# Exploring a nanobody interface with a dynein regulatory protein

The target is dynein regulatory complex protein 8-like from Cydia, possibly a single domain of it.

Target sequence: MAKNEPKIQANNDMEKKIMEEFEVFDHSGKQVVDVREIGTILRSLGCCPTEAEVQEVILATENKEATGNIPLSNFLPYMCKVLMEHR

Starting nanobody, numbered sequentially: QVQLQESGGGLVQAGGSLRLSCAASGTTVSDNYMGWYRQAPGKEREFVATILTESLTIYADSVKGRFTISRDNAKNTVYLQMNSLKPEDTAVYYCAVKTSPGGDVLYDPDYWGQGTQVTVSS

Folding the sequences together gives this model.
């Protein structure tokens, strides 16, 4: 399948917050972050994750090839679901 | 077992509109990531649109502003409203669903429909 990376736009305040904190670590501008940044991103969103919880997020959102990259298209819907359940 | 059935394809003039439907069984459209994909002759299948939550939709840049994905949870059906159609939109359109955790939300769906042909003439 051709991978045409779309630009994602937020439609509510929760989505905007998640995207803003994600963007700080999106150094390539391709809406992708390194797995090593996930803990910091979660804390900037107001979460207090354990190491196990950080690993759970990585396993759920890391790209298929498992190259240490997390696309926003995987991260955003996952985090919307998690934050709605914990609020 | 998951089954996806597309309908609504056909022949339409450039500038026209068409609405595709995808009736799902064996899975709930509101619980999963539902998407539309297309494959033109001689090209790889490509992403068109995905509905991830009621408010979060993602579109390929080539269709943004012209196509709208939506769903009707009571009918367990997903739609693709296609406006301002162009000859380059000619393709077989597929409905797909991602039910598994992990992998790529946009590029790794688990189940596919049979497809419906859309042909846009000048």
């Amino acid at each position: 399948m051709a991978k045409n990376e779309p630009k994602i736009q937020a439609n509510n305040d929760m989505e905007k917050k998640i995207m803003e904190e994600f963007e700080v670590f999106d150094h390539s501008g391709k809406q992708v972050v390194d797995v090593r940044e996930i803990g910091t991103i979660l804390r900037s969103l107001g979460c207090c994750p354990t190491e196990a919880e950080v690993q759970e997020v990585i396993l759920a959102t890391e790209n298929k090839e498992a190259t240490g990259n997390i696309p926003l298209s995987n991260f955003l819907p996952y985090m919307c679901k998690v934050l709605m359940e914990h609020r | 077992q998951v089954q996806l059935q597309e309908s609504g394809g056909g022949l339409v003039q450039a500038g026209g509109s068409l609405r595709l439907s995808c009736a799902a069984s064996g899975t709930t459209v509101s619980d999963n990531y539902m998407g539309w994909y297309r494959q033109a002759p001689g090209k790889e299948r490509e992403f068109v649109a995905t509905i991830l939550t009621e408010s979060l939709t993602i579109y390929a840049d080539s269709v943004k502003g012209r196509f709208t994905i939506s769903r009707d949870n009571a009918k367990n059906t997903v739609y693709l409203q296609m406006n301002s159609l162009k000859p380059e939109d000619t393709a077989v359109y597929y409905c797909a669903v991602k039910t598994s955790p992990g992998g790529d939300v946009l590029y790794d769906p688990d189940y596919w429909g049979q497809g419906t042909q859309v042909t846009v003439s000048s």

All structures and outcomes here are computed, with each verdict resting on a predicted interface score rather than an experiment.

## The CDR2 strand and the CDR3 loop

What do the binder replacements T28I, T57Q and Y59I do together? T28 has no lasting contact, while T57 and Y59 graze target N11 and P6, respectively. The mutant comes out far behind the starting design in the prediction, with no reliable placement on the target. Such faint original contacts do not explain the drop.

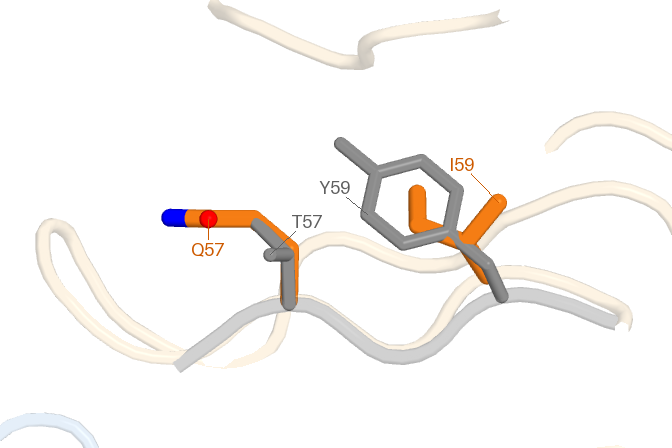
Binder Y59I and T57Q, with old side chains gray and new ones orange; target residues, blue in close-ups, are too distant to be drawn. Dashes in these pictures mark polar contacts in a single prediction; a bond that most other predictions lack is treated as absent in the text.

How does the starting design respond to T99V and D104N? T99 makes no regular contact, but D104 forms a salt bridge with target K3 and hydrogen bonds with target N74 and the K64 backbone. This mutant underperforms badly in silico, and its position is uncertain. Asparagine keeps the shape of aspartate without the charge, so lost attraction or altered hydrogen bonding may contribute.

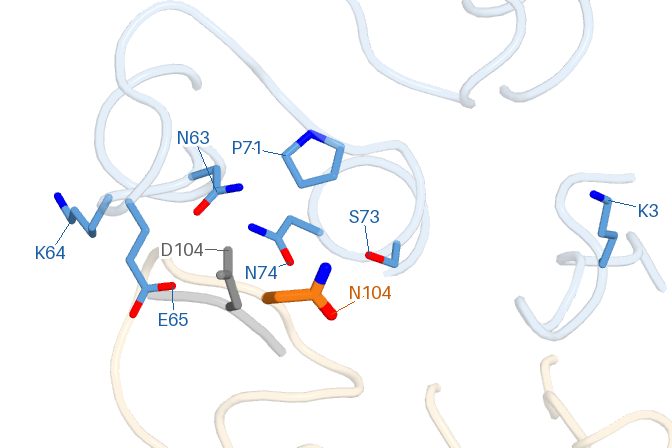
Binder D104N near target K3, K64, E65 and N74.

What about T57K, T99V and S100G? Of these positions, only T57 reaches the target, brushing N11. The mutant is inferior to the start by the score. None of the new residues holds a contact, and although binder P101 and G102 reach target A60, binder D104 loses its bond to target N74. A rearranged CDR3 may be part of the cost.

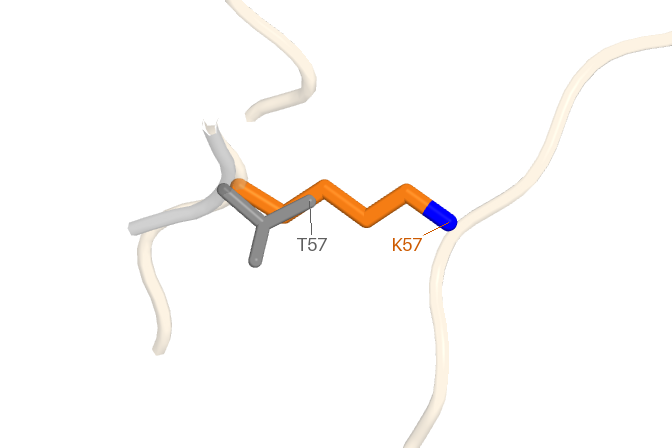
Binder T57K, with no target residue near enough to draw.

Where do S55N and P109M leave the design? S55 hydrogen-bonds to target N11, N12 and E15, and P109 skims target M1. The prediction puts the mutant far behind the start and cannot place it reliably. The longer asparagine may not fit a polar site that suits serine.

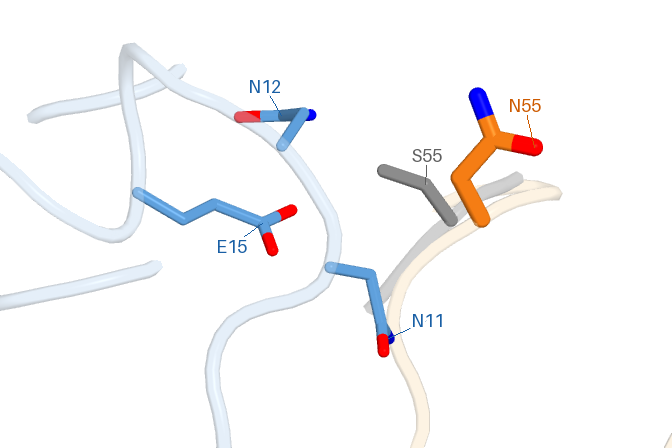
Binder S55N, overlaid on the earlier pose, with target N11, N12 and E15.

What follows from Y33H with D104T? Y33 rests on target P77, and D104 engages target K3, K64 and N74. By the score the mutant is greatly inferior, with no dependable pose. A smaller ring may cover the proline less well, while threonine cannot reproduce the bonds of a carboxylate.

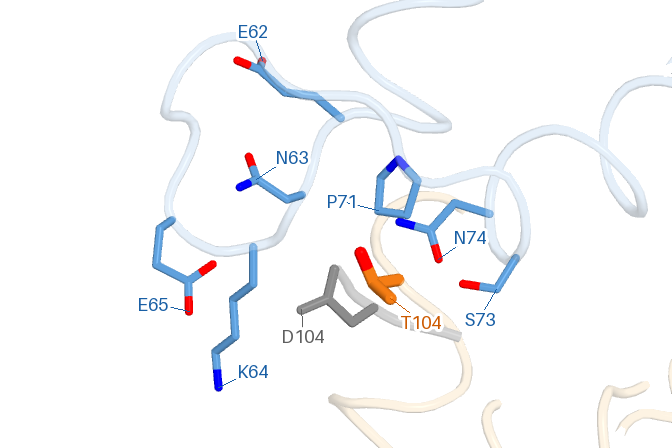
Binder D104T, overlaid on the earlier pose, near target K64, S73 and N74.

How do Y33D, S55K and G103Y fare? Y33 lies against target P77, S55 bonds to target N11, N12 and E15, and the G103 backbone bonds to target N74. The mutant heavily underperforms the start in silico, and no convincing complex emerges. A charge beside the proline, or bulk at either small residue, could be responsible.

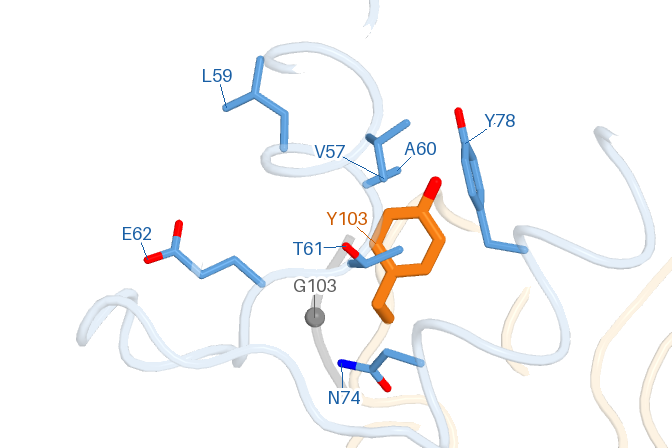
Binder G103Y, overlaid on the earlier pose, among target A60, N74 and Y78.

And L56Q, Y59W and D104Y? L56 nestles against target E15, L76 and P77, Y59 grazes target P6, and D104 bonds to target K3, K64 and N74. This combination falls far behind in the prediction, without a trustworthy placement. Making a hydrophobic contact polar while removing the aspartate may disturb both loops.

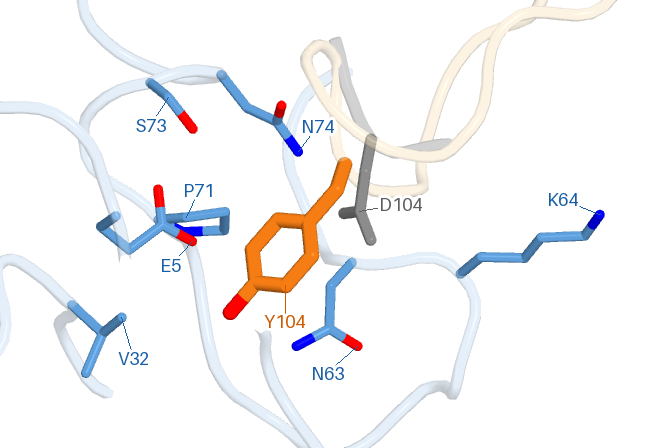
Binder D104Y near target K64, S73 and N74.

## CDR2 and its neighbors along the target's N-terminal stretch

What happens when L52V accompanies T57Q and Y59I? L52 sits on target P77, while T57 and Y59 lightly touch target N11 and P6. The mutant is superior to the start by the score and becomes the best design so far, so all three replacements carry forward.

V52 retains the proline contact. Q57 and I59 form backbone-to-backbone hydrogen bonds with target Q9 and K7, respectively, and I59 also leans on Q9. Binder T53 gains a bond to target E15, although binder D104 loses its salt bridge. Strand-like pairing probably helps, with side chains influencing how closely the backbones align. Yet T57Q and Y59I fared poorly alongside T28I, so their effect appears to depend on context.

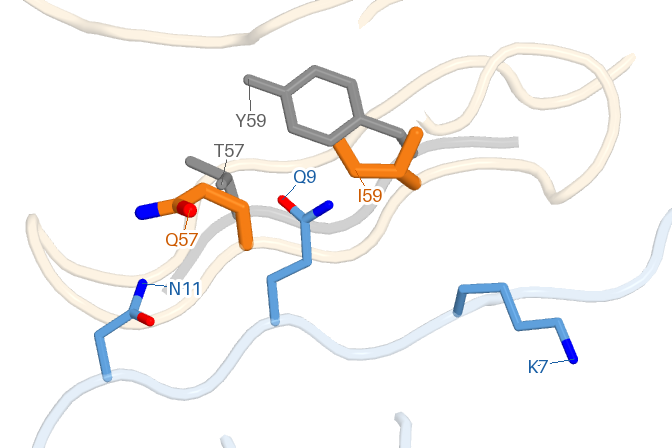
Binder Y59I and T57Q alongside target K7, Q9 and N11.

How does this new design take Y33W, S55F and G102N? Y33 contacts target P77, S55 fits against target N11 and N12 and bonds to them and E15, and G102 skims target A60. The mutant underperforms by a wide margin in silico and has no clear pose. All three residues grow, and phenylalanine lacks serine's hydroxyl, so crowding and lost bonds are plausible causes.

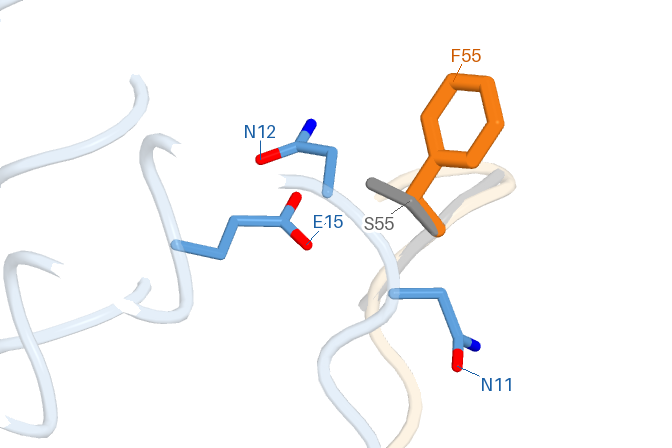
Binder S55F, overlaid on the earlier pose, with target N11, N12 and E15.

What comes of S55L, V105N and L106G? S55 bonds to target N11, N12 and E15, V105 meets target N74, and L106 covers target P6 and S73. The result is far inferior by the score to the best design so far, and its placement is unresolved. It likely sacrifices both polar bonding in CDR2 and hydrophobic packing in CDR3.

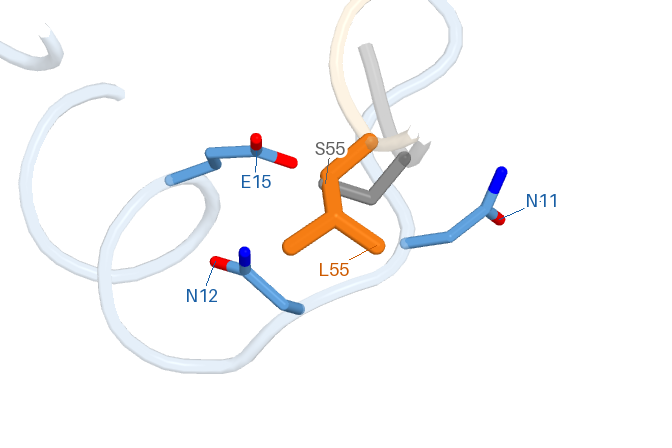
Binder S55L, overlaid on the earlier pose, beside target N11, N12 and E15.

What if the replacements are S55G, G103N and D108E? S55 occupies the same polar site, G103 brushes target N74, and D108 forms a salt bridge with target K64. In the prediction this mutant lands far behind, with no reliable complex. Glycine cannot crowd the site, which hints that serine's hydroxyl matters, though the CDR3 changes could equally be to blame.

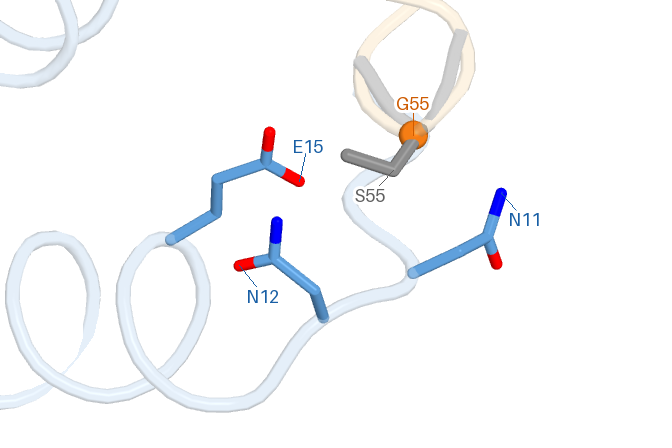
Binder S55G, overlaid on the earlier pose, near target N11, N12 and E15.

How do Q57R, I58L and L106Y compare? Q57 pairs with the backbone of target Q9, I58 touches target P6, I8 and S73, and L106 touches target P6 and S73. The mutant strongly underperforms in silico. R57 keeps the backbone bond, but L58 and Y106 both lose target S73, and binder D61 loses its backbone bond to target E5. This patch seems to need particular shapes as well as hydrophobicity.

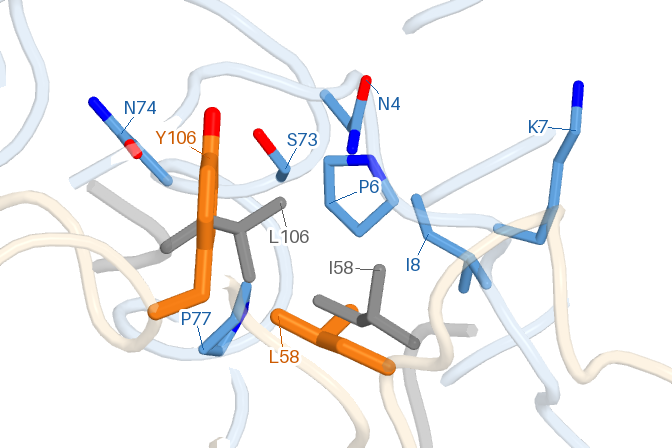
Binder I58L and L106Y around target P6, I8 and S73.

## CDR3, CDR1 and the target's helices

What is the effect of I59V, G103A and D104Y? I59 runs along target K7 and Q9, G103 grazes target N74, and D104 bonds to target N74 and the K64 backbone. The score marks the mutant as greatly inferior, and its pose is doubtful. Tyrosine in place of aspartate is the most drastic change and a likely cause, though even alanine can strain a glycine turn.

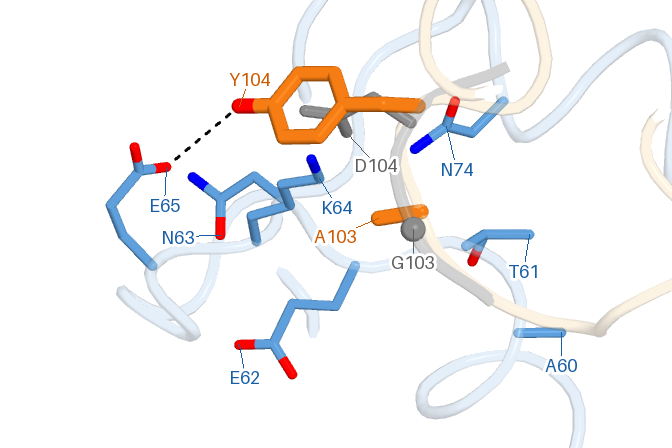
Binder D104Y and G103A near target A60, K64 and N74.

Where do T53I, D104G and Y107K lead? T53 bonds to target E15, D104 to target K64 and N74, and Y107 lies on target K3 while bonding to the N4 backbone. The mutant comes out far behind in the prediction and cannot be placed with confidence. Replacing three hydrogen-bonding side chains at once probably loosens several parts of the interface.

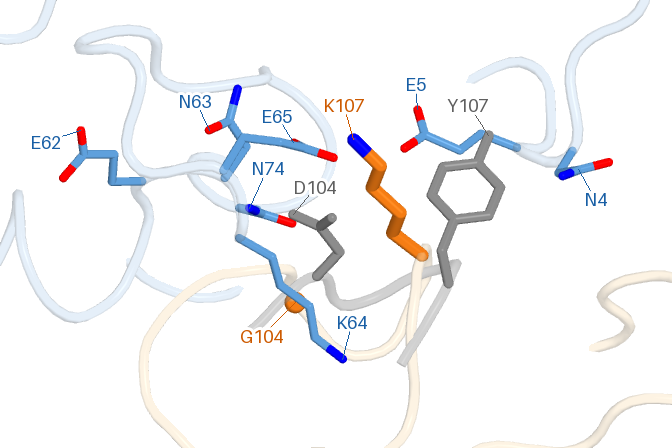
Binder D104G and Y107K with target N4, K64 and N74.

What do P101L and G102T do? P101 has no persistent contact, and G102 only brushes target A60. The mutant outperforms the best design so far by a large margin in silico, and both replacements carry forward.

L101 now reaches target V82, and T102 settles against target A60 and Y78. Binder S30 and V52 gain contacts with target K81, and binder L56 with target C80, while some CDR3 contacts with target K64 disappear. The pair probably turns a little-used stretch of loop into a cover for nonpolar helix surface, though neither replacement is tested alone.

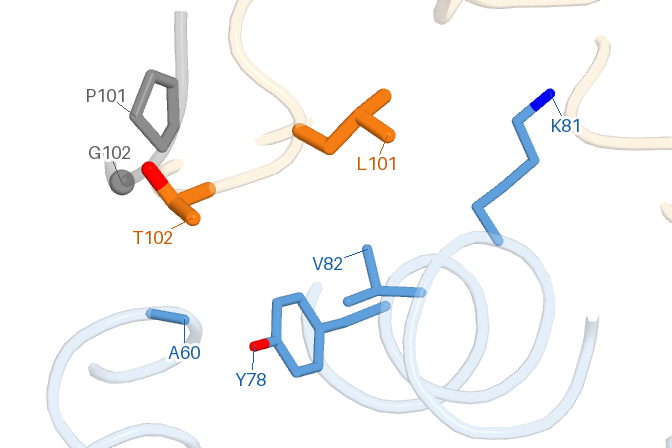
Binder G102T and P101L with target A60, Y78, K81 and V82.

How do V52L, T53R and V105G affect that design? V52 touches target P77 and K81, T53 bonds to target E15, and V105 rests on target P77 with its backbone bonded to N74. This mutant is far inferior by the score and lacks a credible pose. Arginine may be too long despite its favorable charge, and glycine removes packing against the proline.

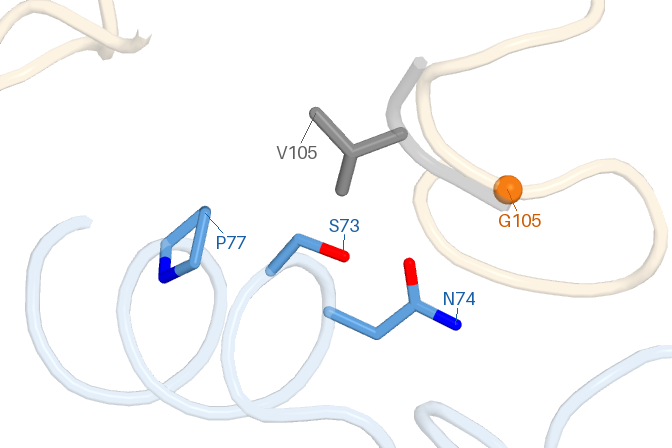
Binder V105G, overlaid on the earlier pose, with target S73, N74 and P77.

What about Y33K with Q57L? Y33 lies against target P77 and K81, and Q57 pairs with the backbone of target Q9. The prediction leaves the mutant far behind, with its position unsettled. Lysine gives up the ring and may repel target K81, whereas leucine could in principle keep the backbone bond.

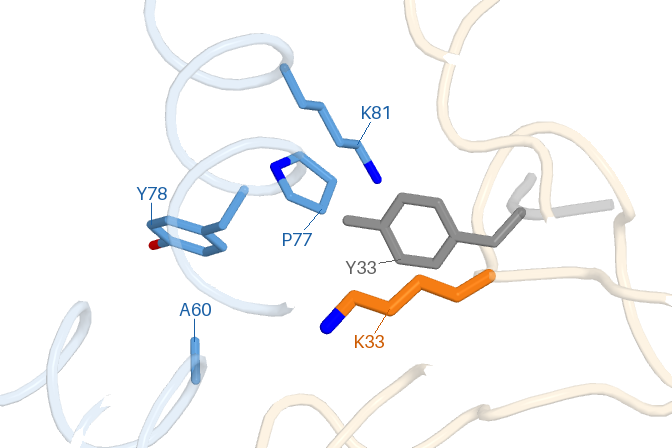
Binder Y33K near target P77, Y78 and K81.

What results from D104Y, V105I and P109Y? D104 and the V105 backbone bond to target N74, V105 also touches target P77, and P109 skims target M1. The mutant underperforms severely in silico, and the binder shifts. Y104 meets target S73, I105 stays on target P77, and Y109 holds no contact. Both bonds to target N74 vanish, along with framework contacts to target M1 and A2, which probably outweighs new bonds to target Y78 and K81.

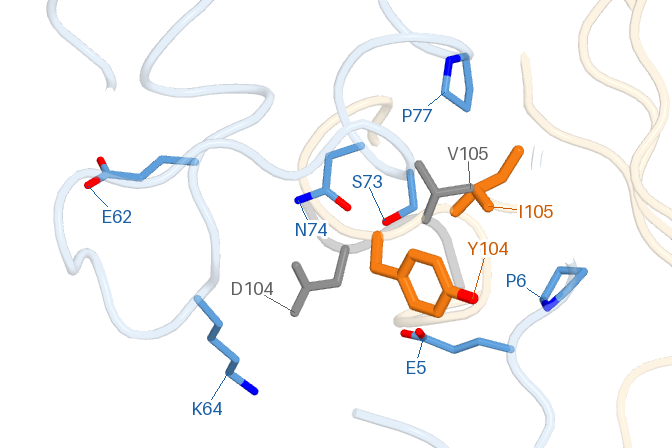
Binder D104Y and V105I near target S73, N74 and P77.

## The whole interface

The best design overall carries L52V, T57Q, Y59I, P101L and G102T. It comes out far ahead of the start in the prediction, with a confidently modelled interface.

Final sequence: QVQLQESGGGLVQAGGSLRLSCAASGTTVSDNYMGWYRQAPGKEREFVATIVTESLQIIADSVKGRFTISRDNAKNTVYLQMNSLKPEDTAVYYCAVKTSLTGDVLYDPDYWGQGTQVTVSS

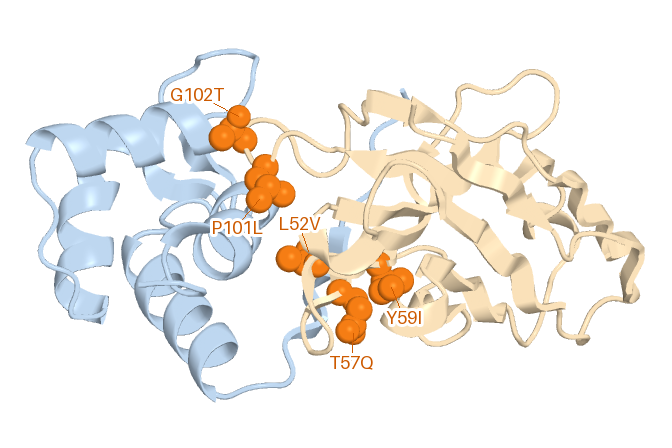
The final complex, with the target pale blue, the binder pale orange and side chains that differ from the start as orange spheres.

The predictions favor a binder whose CDR2 backbone pairs with target K7, Q9 and N11, here through I59, Q57 and S55. Small hydroxyl side chains at binder 53 and 55 suit the polar site around target E15, and aspartate at binder 104 suits target N74.

They also favor close packing on the target's nonpolar surfaces. Binder Y33, V52 and V105 cover target P77, binder L56 meets target L76 and C80, and binder I58 and L106 share target P6 and S73. Leucine and threonine at binder 101 and 102 extend this cover to target A60, Y78 and V82, while binder Y107 and the framework hold the target's N-terminus.

The predictions disfavor replacing binder Y33, T53, S55 or D104, enlarging G103, and removing or reshaping the side chains of V105 and L106. Because every mutant combines replacements, these preferences for single positions remain inferences.